Fitting a minibinder to a BlaI/MecI/CopY family regulator

A greasy protein surface with a polar rim asks two things of a binder. It must cover the hydrophobic side chains closely enough to exclude water, and it must offer partners to the charges and backbone groups around them. The site on this target, a BlaI/MecI/CopY family transcriptional regulator, posed that problem with leucines, phenylalanines and a methionine on helices bordered by loops.

The target sequence was: MTPLPNPPELILLKALWAHGDMPVRRLHDVCASDLGWSFSSTRKTIDRMADKGFVSVHKGSGPAKVSARVSKTTTLARMARAFFGQVLEVDGPLPATAFSGSRLLSDEELDELEGLLDLRDH

The starting design, a 63-residue minibinder with two helices joined by a loop, was: MSEEEEEKVEELREKLEDEVEDFFDRFLILFGDDPEAVKKLRKLKKDSMEYYDEKLEAWAESQ

This is the structural model for those sequences.
Amino acid sequence: MTPLPNPPELILLKALWAHGDMPVRRLHDVCASDLGWSFSSTRKTIDRMADKGFVSVHKGSGPAKVSARVSKTTTLARMARAFFGQVLEVDGPLPATAFSGSRLLSDEELDELEGLLDLRDH
Amino acid sequence: MSEEEEEKVEELREKLEDEVEDFFDRFLILFGDDPEAVKKLRKLKKDSMEYYDEKLEAWAESQ
Repeated sequence: MTPLPNPPELILLKALWAHGDMPVRRLHDVCASDLGWSFSSTRKTIDRMADKGFVSVHKGSGPAKVSARVSKTTTLARMARAFFGQVLEVDGPLPATAFSGSRLLSDEELDELEGLLDLRDH
Repeated sequence: MSEEEEEKVEELREKLEDEVEDFFDRFLILFGDDPEAVKKLRKLKKDSMEYYDEKLEAWAESQ
């Protein structure tokens, strides 16, 4: 079982989901105030995330680029299942209700999340 | 309830509170830029803490 992303890993993934693939230096610069780390620490964290399958690091003749390998919706579904399905033993749509915000998830993303949580009934 | 059982209940309460805080910190990282989402998540956190308090009390009474 792959562990859930920890808080620093989520900060990095959120930047990748919002802005797309980017060089390691730029990813660090975008996240630096939230992380509070040196570039070296961010790079080591990115390497560990690659080992866990959360990102891919693409090396070529230019600067190494980072891509997210897990989607926002699947990550949210895993987090919700870990907390609400195993910890609280709550049935029903409680996790989806928590995510029904005005601007964070589109209607399509919310539908995808509900399907991943197996909350819709036919 | 014995002193040993009271210590176990307190230890479990602290562990559960830490687990709830840790999970909601992760949710707040993803949603923290949207005040309405934060409001919903804070309510869900409060409801989750109340749920845990009720479960722990029921478990303690069954001992």

All structures and binding changes here came from computer predictions, not measurements. A script chose the mutations, and each variant was built on and compared with the best design so far.

After Phe23Tyr and Phe24Leu, the binder showed about the same predicted affinity as the starting design. In the first helix, Tyr23 kept the old ring's contacts with the target's Leu4, Ala82 and Phe83 and added Val87, while Leu24 still rested against target Phe83. Both replacements apparently did much the same job as the originals, and neither was kept.

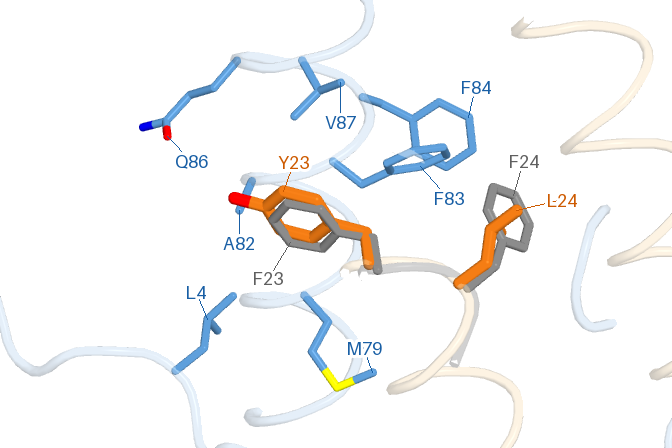
Phe23Tyr and Phe24Leu near the target's Leu4, Phe83 and Val87, with old side chains gray, new ones orange and target residues blue. Each close-up shows one of several predicted models, with close polar atoms joined by dashes; the description keeps to bonds found in a majority of the models.

Variant Asp33Thr, modelled against the target, lost affinity. Asp33, in the binder's loop, had formed a salt bridge with target Lys14, and with threonine there the binder could not be placed reliably. Losing the negative charge was a plausible cause.

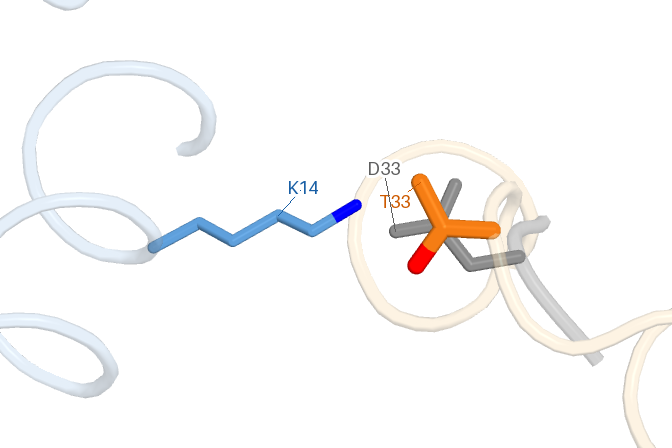
Asp33Thr beside the target's Lys14.

If I had to sum up the prediction for Phe23Asp with Tyr51Ser in a word, it would be better. Asp23 kept contact with target Phe83 but gave up Leu4 and Ala82, and Ser51, in the second helix, lost the tyrosine's contact with target Leu88. Elsewhere, the binder's Val20, Phe27 and Lys40 picked up the target's Leu88, Phe83 and Ala98, respectively. Shedding two bulky rings may have let the helices settle differently, though the local contacts did not explain the gain. Both mutations were carried forward.

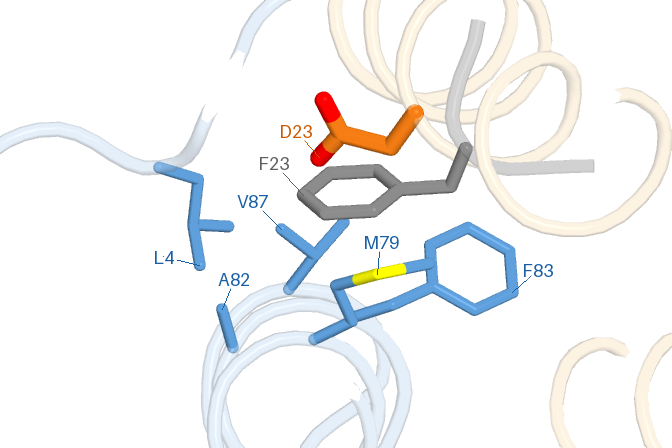
Phe23Asp near the target's Leu4, Ala82 and Phe83.

The Ala37Val, Leu44Ala and Ser48Ile variant showed better predicted binding. All three lay in the second helix. Val37 nestled against the target's Phe99 and Ser102, where alanine had only grazed the surface. Ala44 kept target Phe84 but lost Pro95, and Ile48 exchanged serine's contact with target Leu88 for Phe83, Phe84 and Val87. Branched hydrophobic side chains probably suited this aromatic patch, but no single mutation could be credited. All three were kept.

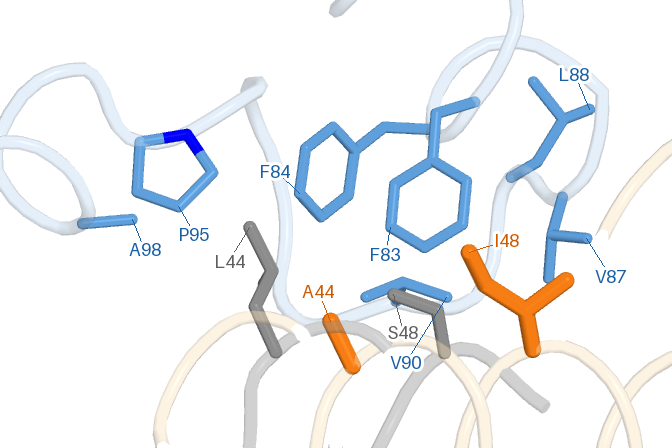
Ser48Ile and Leu44Ala near the target's Phe83, Phe84 and Val87.

After Asp23Phe and Arg26Met, the predicted affinity was far lower, and no dependable arrangement of the complex emerged. Arg26, in the first helix, had lain along the target's Leu4 and Leu10 while hydrogen bonding to the backbone of Pro5. Methionine could not donate that bond. Since phenylalanine had been tolerated at position 23 earlier, the lost arginine was the likelier culprit.

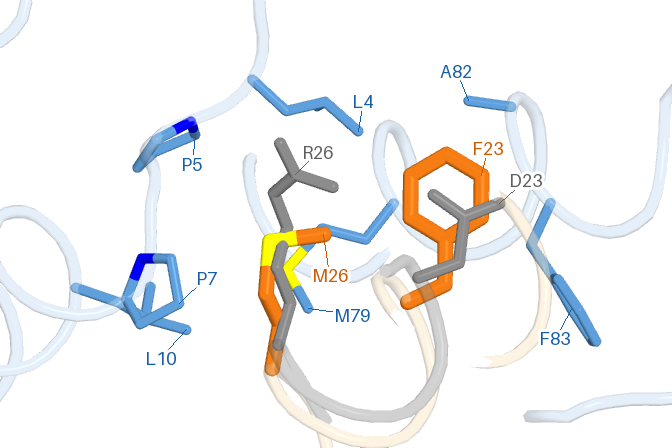
Arg26Met and Asp23Phe with the target's Leu4, Pro5, Leu10 and Phe83.

With Phe27Met, Leu30Trp and Tyr52Ser, the binder showed a large predicted loss relative to the best design so far, and its position became uncertain. In the first helix, Phe27 had sat among the target's Leu76, Met79, Ala80, Phe83 and Phe99, and Leu30 among the target's Leu10, Lys14, Trp17, Met79 and Leu104. Binder Tyr52 had been peripheral. Tryptophan may have been too bulky for the leucine's space, although the three effects could not be separated.

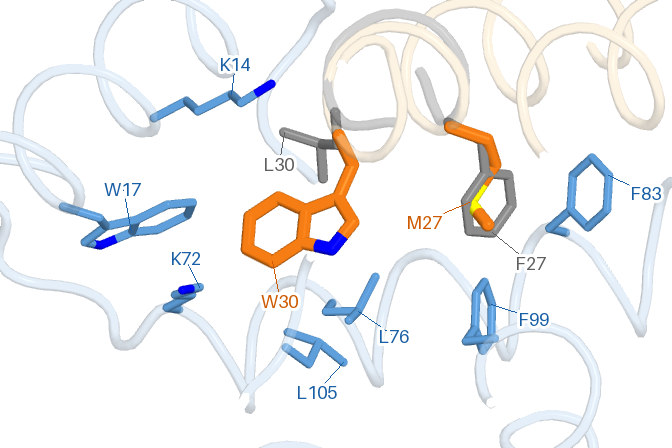
Leu30Trp and Phe27Met with the target's Lys14, Trp17, Leu76 and Phe99.

Variant Leu30Ile, assessed against the target, gave a large loss in computed affinity. Isoleucine touched only target Leu76, giving up all of leucine's packing partners and the hydrogen bond from its backbone to target Lys14. Because the two side chains are equal in size and similarly greasy, the result pointed to shape. Isoleucine branches next to the backbone, which probably fitted this pocket poorly.

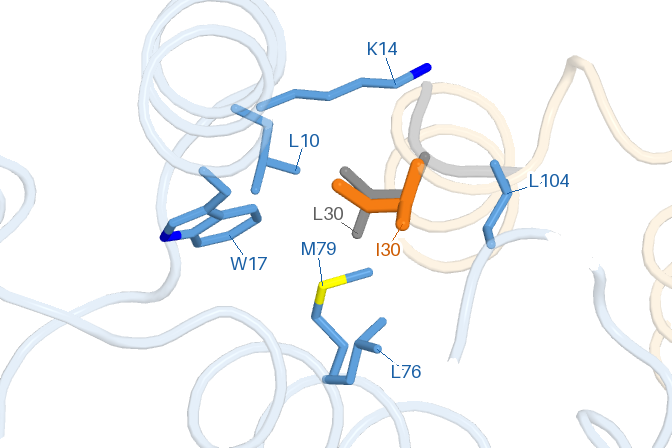
Leu30Ile among the target's Leu10, Lys14, Trp17 and Leu76.

In a word, the prediction for Asp34Ser with Lys55Gly was neutral. The binder's loop residue Asp34 had made hydrogen bonds to target Ser102 and the backbone of Arg103, plus a salt bridge with that arginine. Serine only brushed them. Gly55, in the second helix, lost a marginal contact with target Gln86. Water may have compensated for the missing polar contacts, and neither mutation was kept.

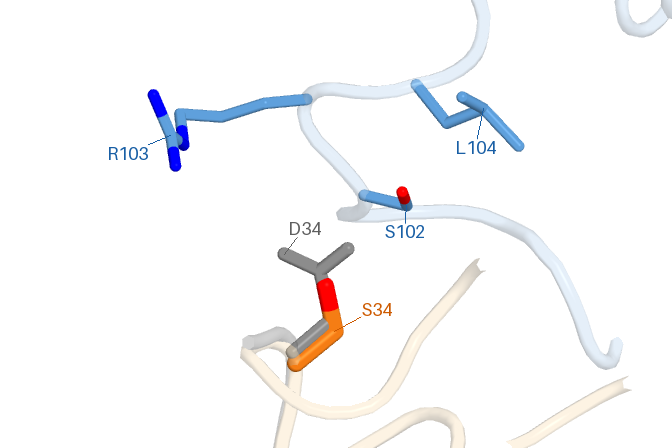
Asp34Ser beside the target's Ser102 and Arg103.

The Ile29Val, Leu30Ala and Lys55Thr variant showed much poorer predicted binding, with no trustworthy placement. Ile29, late in the first helix, had covered the target's Pro7, Leu10 and Ile11, next to the pocket filled by binder Leu30. Shrinking both probably removed too much hydrophobic surface, whereas binder Lys55 had had little contact to lose.

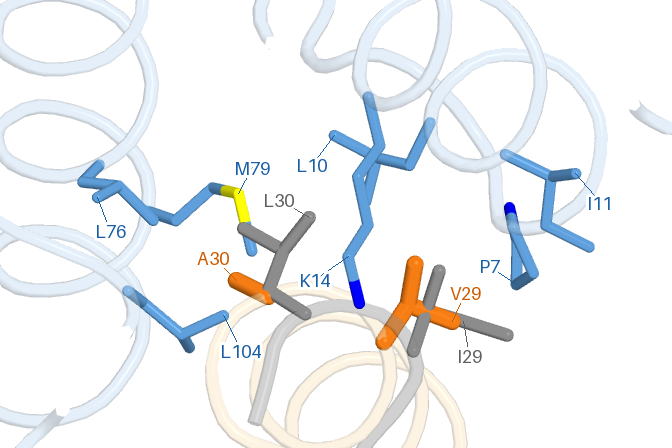
Leu30Ala and Ile29Val with the target's Pro7, Leu10, Ile11 and Lys14.

After Phe31Val and Lys55Asn, the expected affinity was far lower. Phe31, at the end of the first helix, had reached the target's Leu76, Phe99, Ser102 and Leu104. Valine retained only Phe99 and Leu104, and neighbouring binder Leu30 lost its own hold on target Leu104. Position 55 stayed marginal, so the missing ring seemed the more likely cause.

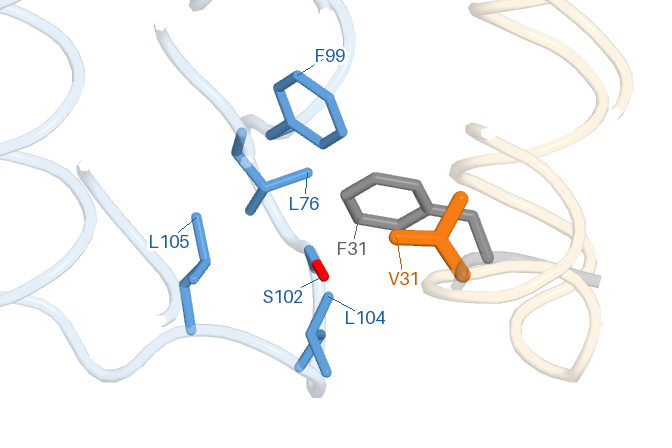
Phe31Val near the target's Leu76, Phe99 and Leu104.

With Phe27Asp and Asp33Ala, the binder showed a steep fall in predicted affinity and could not be positioned with confidence. Aspartate put a charge where a ring had occupied the target's hydrophobic centre, and burying an unpaired charge is usually costly. Changing Asp33, whose backbone had bonded to target Arg103, may also have contributed.

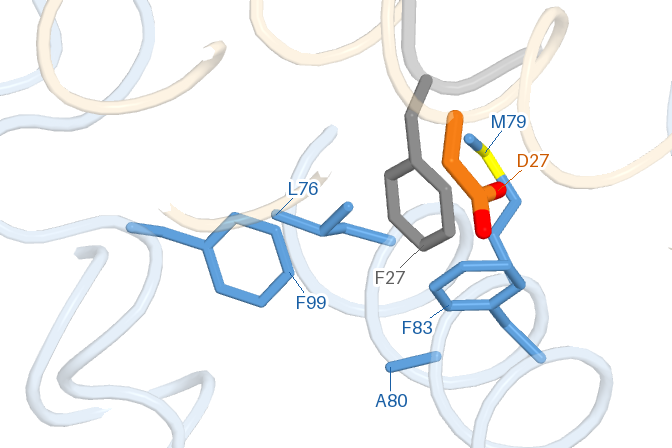
Phe27Asp, laid onto the earlier design's pose, among the target's Leu76, Met79, Phe83 and Phe99.

Variant Val37Phe, modelled against the target, suffered a large loss in affinity. The ring still met target Phe99 but no longer Ser102, and the binder's Asp34 lost its hydrogen bonds to the target's Ser102 and Arg103. Asp34Ser had shed those bonds with little apparent cost, so crowding by the larger side chain was the more plausible explanation.

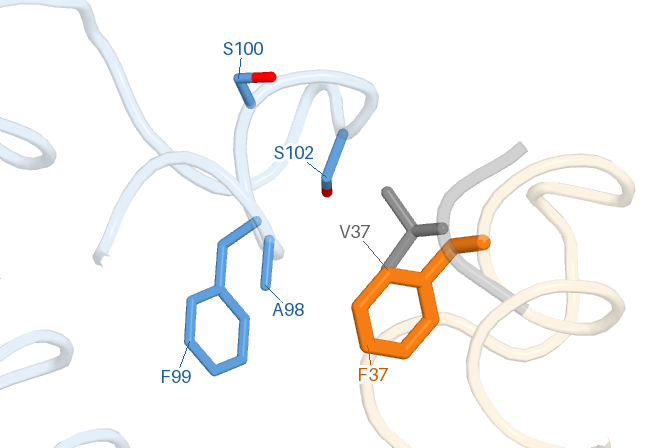
Val37Phe beside the target's Phe99 and Ser102.

Summed up in a word, the prediction for Ile29Leu with Lys40Tyr was worse. Leu29 preserved isoleucine's contacts, and Tyr40, in the second helix, added the target's Phe84 and Leu94 to Ala98. However, binder Phe27 lost target Leu76, and binder Leu30 lost target Trp17 and its backbone bond to Lys14. The new packing may have come at the expense of the central fit.

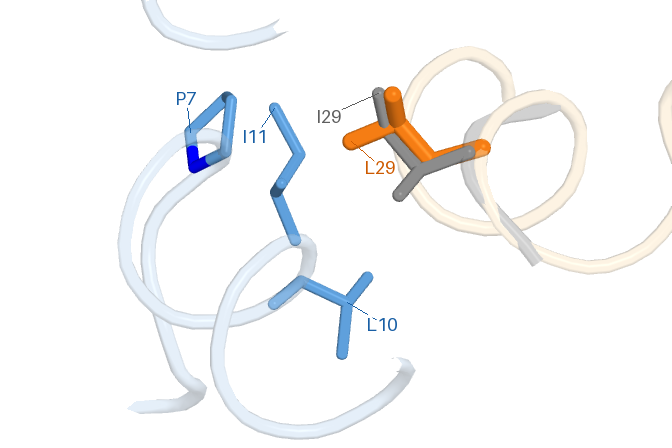
Ile29Leu against the target's Pro7, Leu10 and Ile11.

The Leu16Lys variant showed stronger predicted binding. Leucine at this first-helix position had made no lasting contact, whereas lysine formed a hydrogen bond with target Gln86. Its length and polar tip seemed to suit the rim of the site, and the mutation was carried forward.

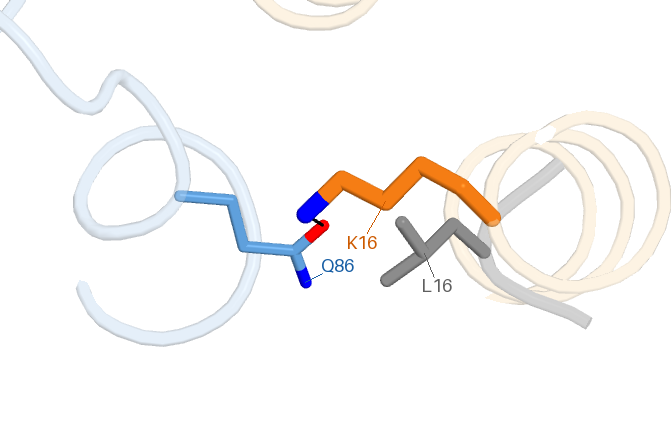
Leu16Lys beside the target's Gln86.

After Gly32Lys and Lys40Arg, the computed affinity was higher. In the loop, where glycine had offered no steady contact, Lys32 made a salt bridge with the target's Asp34. Lys40 had bonded to target Ser100 and the backbone of Thr97, while Arg40 bonded to the backbones of the target's Ala98 and Ser100, still lying against Ala98. Either the new charge pair or arginine's broad hydrogen-bonding head could have helped. Both mutations were kept.

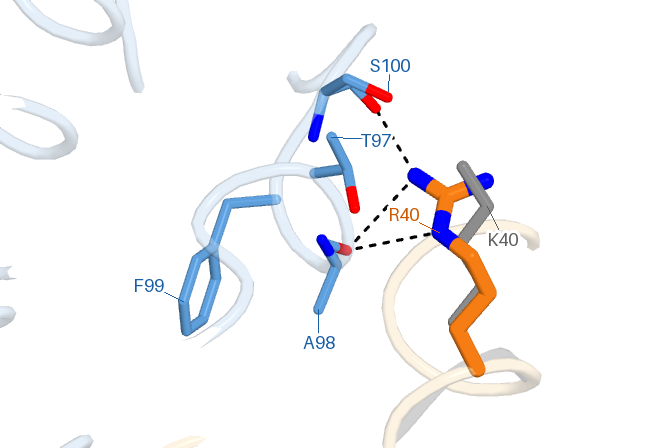
Lys40Arg near the target's Thr97, Ala98 and Ser100.

With Lys45Arg and Ile48Phe, the binder showed a predicted loss relative to the best design so far. Position 45, in the second helix, touched target Phe83 either way, but Phe48 lost that ring and kept only target Val87. Despite contacts gained elsewhere, phenylalanine perhaps fitted less snugly than isoleucine.

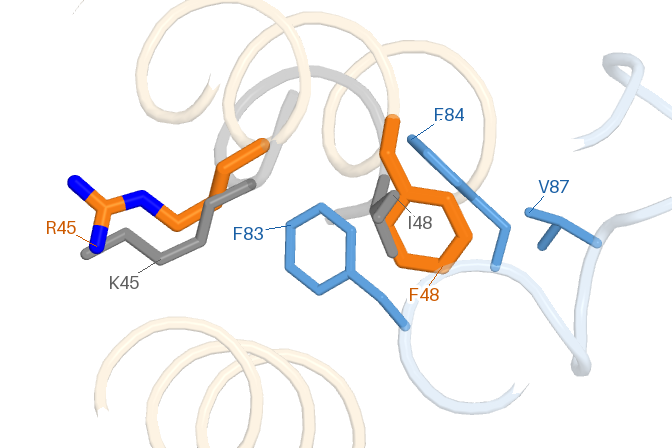
Ile48Phe and Lys45Arg near the target's Phe83, Phe84 and Val87.

Variant Arg26Val with Ile29Thr gave a large loss in modelled affinity and left the binder's placement unresolved. Valine could not reproduce arginine's bond to the backbone of target Pro5, and threonine brought a hydroxyl to the greasy patch of the target's Pro7, Leu10 and Ile11. Either change could have loosened this end of the interface.

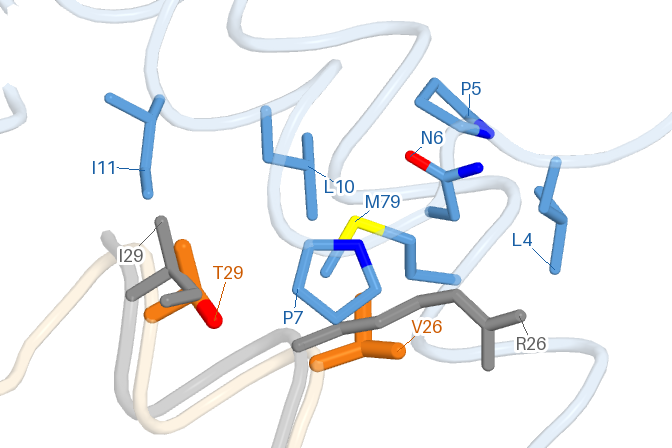
Arg26Val and Ile29Thr with the target's Pro5, Pro7, Leu10 and Ile11.

My one word for the Phe27Leu prediction would be neutral. Leucine lost target Leu76 but retained Met79, Phe83 and Phe99, while binder Asp23 gained a hydrogen bond to target Gln86. Hydrophobic bulk apparently mattered more here than an aromatic ring. Phe27 stayed in the design.

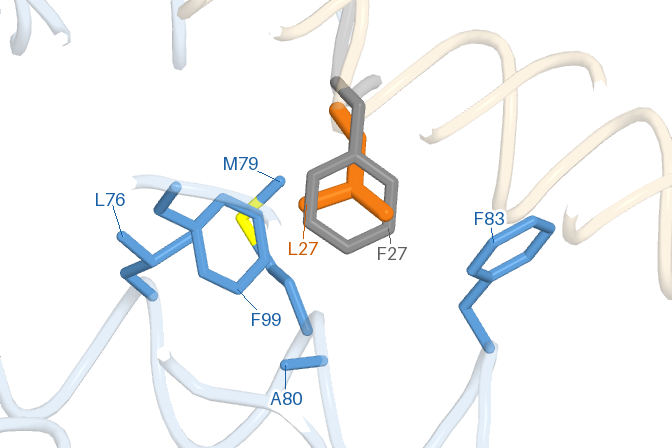
Phe27Leu among the target's Leu76, Met79, Phe83 and Phe99.

The Glu7Arg and Glu54Arg variant showed essentially unchanged predicted binding. Neither position, one in each helix, engaged the target consistently before or after, which probably explained why reversing both charges mattered so little. The mutations were not kept.

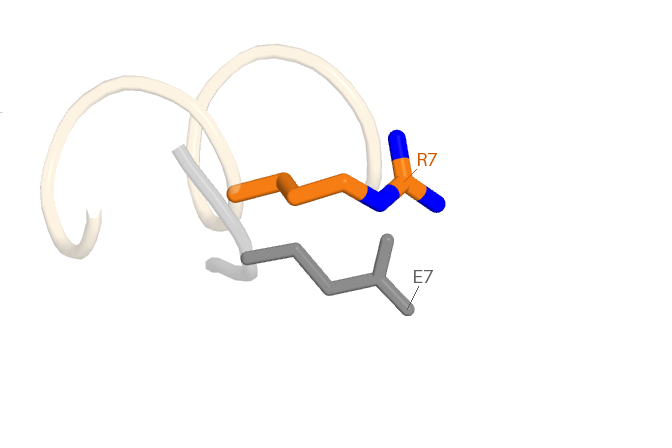
Glu7Arg, with no target residue close enough to be drawn.

The best design overall was the one that gained Gly32Lys and Lys40Arg on top of Phe23Asp, Tyr51Ser, Ala37Val, Leu44Ala, Ser48Ile and Leu16Lys. It was predicted to bind far better than the start, with a confidently modelled interface.

Its sequence was: MSEEEEEKVEELREKKEDEVEDDFDRFLILFKDDPEVVKRLRKAKKDIMESYDEKLEAWAESQ

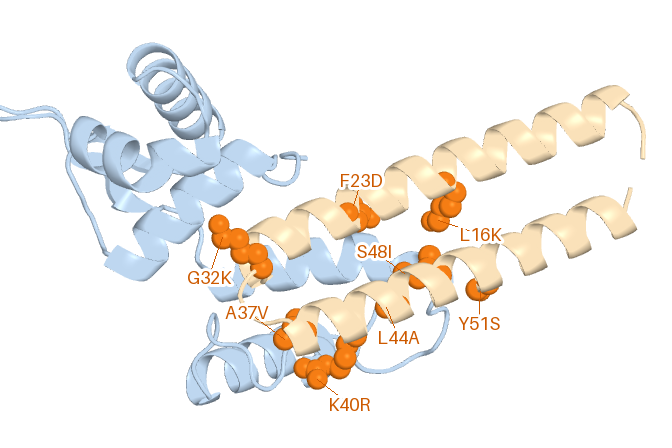
The whole final complex, with the target pale blue, the binder pale orange and side chains that differ from the start as orange spheres.

The predictions favored a closely fitted hydrophobic cluster at the end of the binder's first helix. That meant phenylalanine or leucine at position 27 against the target's Met79, Phe83 and Phe99, leucine at 30 beside the target's Leu10 and Trp17, and, judging from combined mutations, isoleucine at 29 and phenylalanine at 31. On the second helix, they favored Val37, Ala44 and Ile48 as a set over the target's Phe99, Phe84 and Phe83.

Around that core, they favored long, positively charged side chains with polar partners: Lys16 for target Gln86, Lys32 for target Asp34, and Arg26 and Arg40 for the target's backbone. They also favored keeping the binder's Asp33. The clearest things to avoid were isoleucine at 30 and a bulky ring at 37, followed, on less direct evidence, by a charge at 27 and smaller side chains at 26 and 29 to 31. In these models, a greasy side chain also needed a shape that matched its part of the target.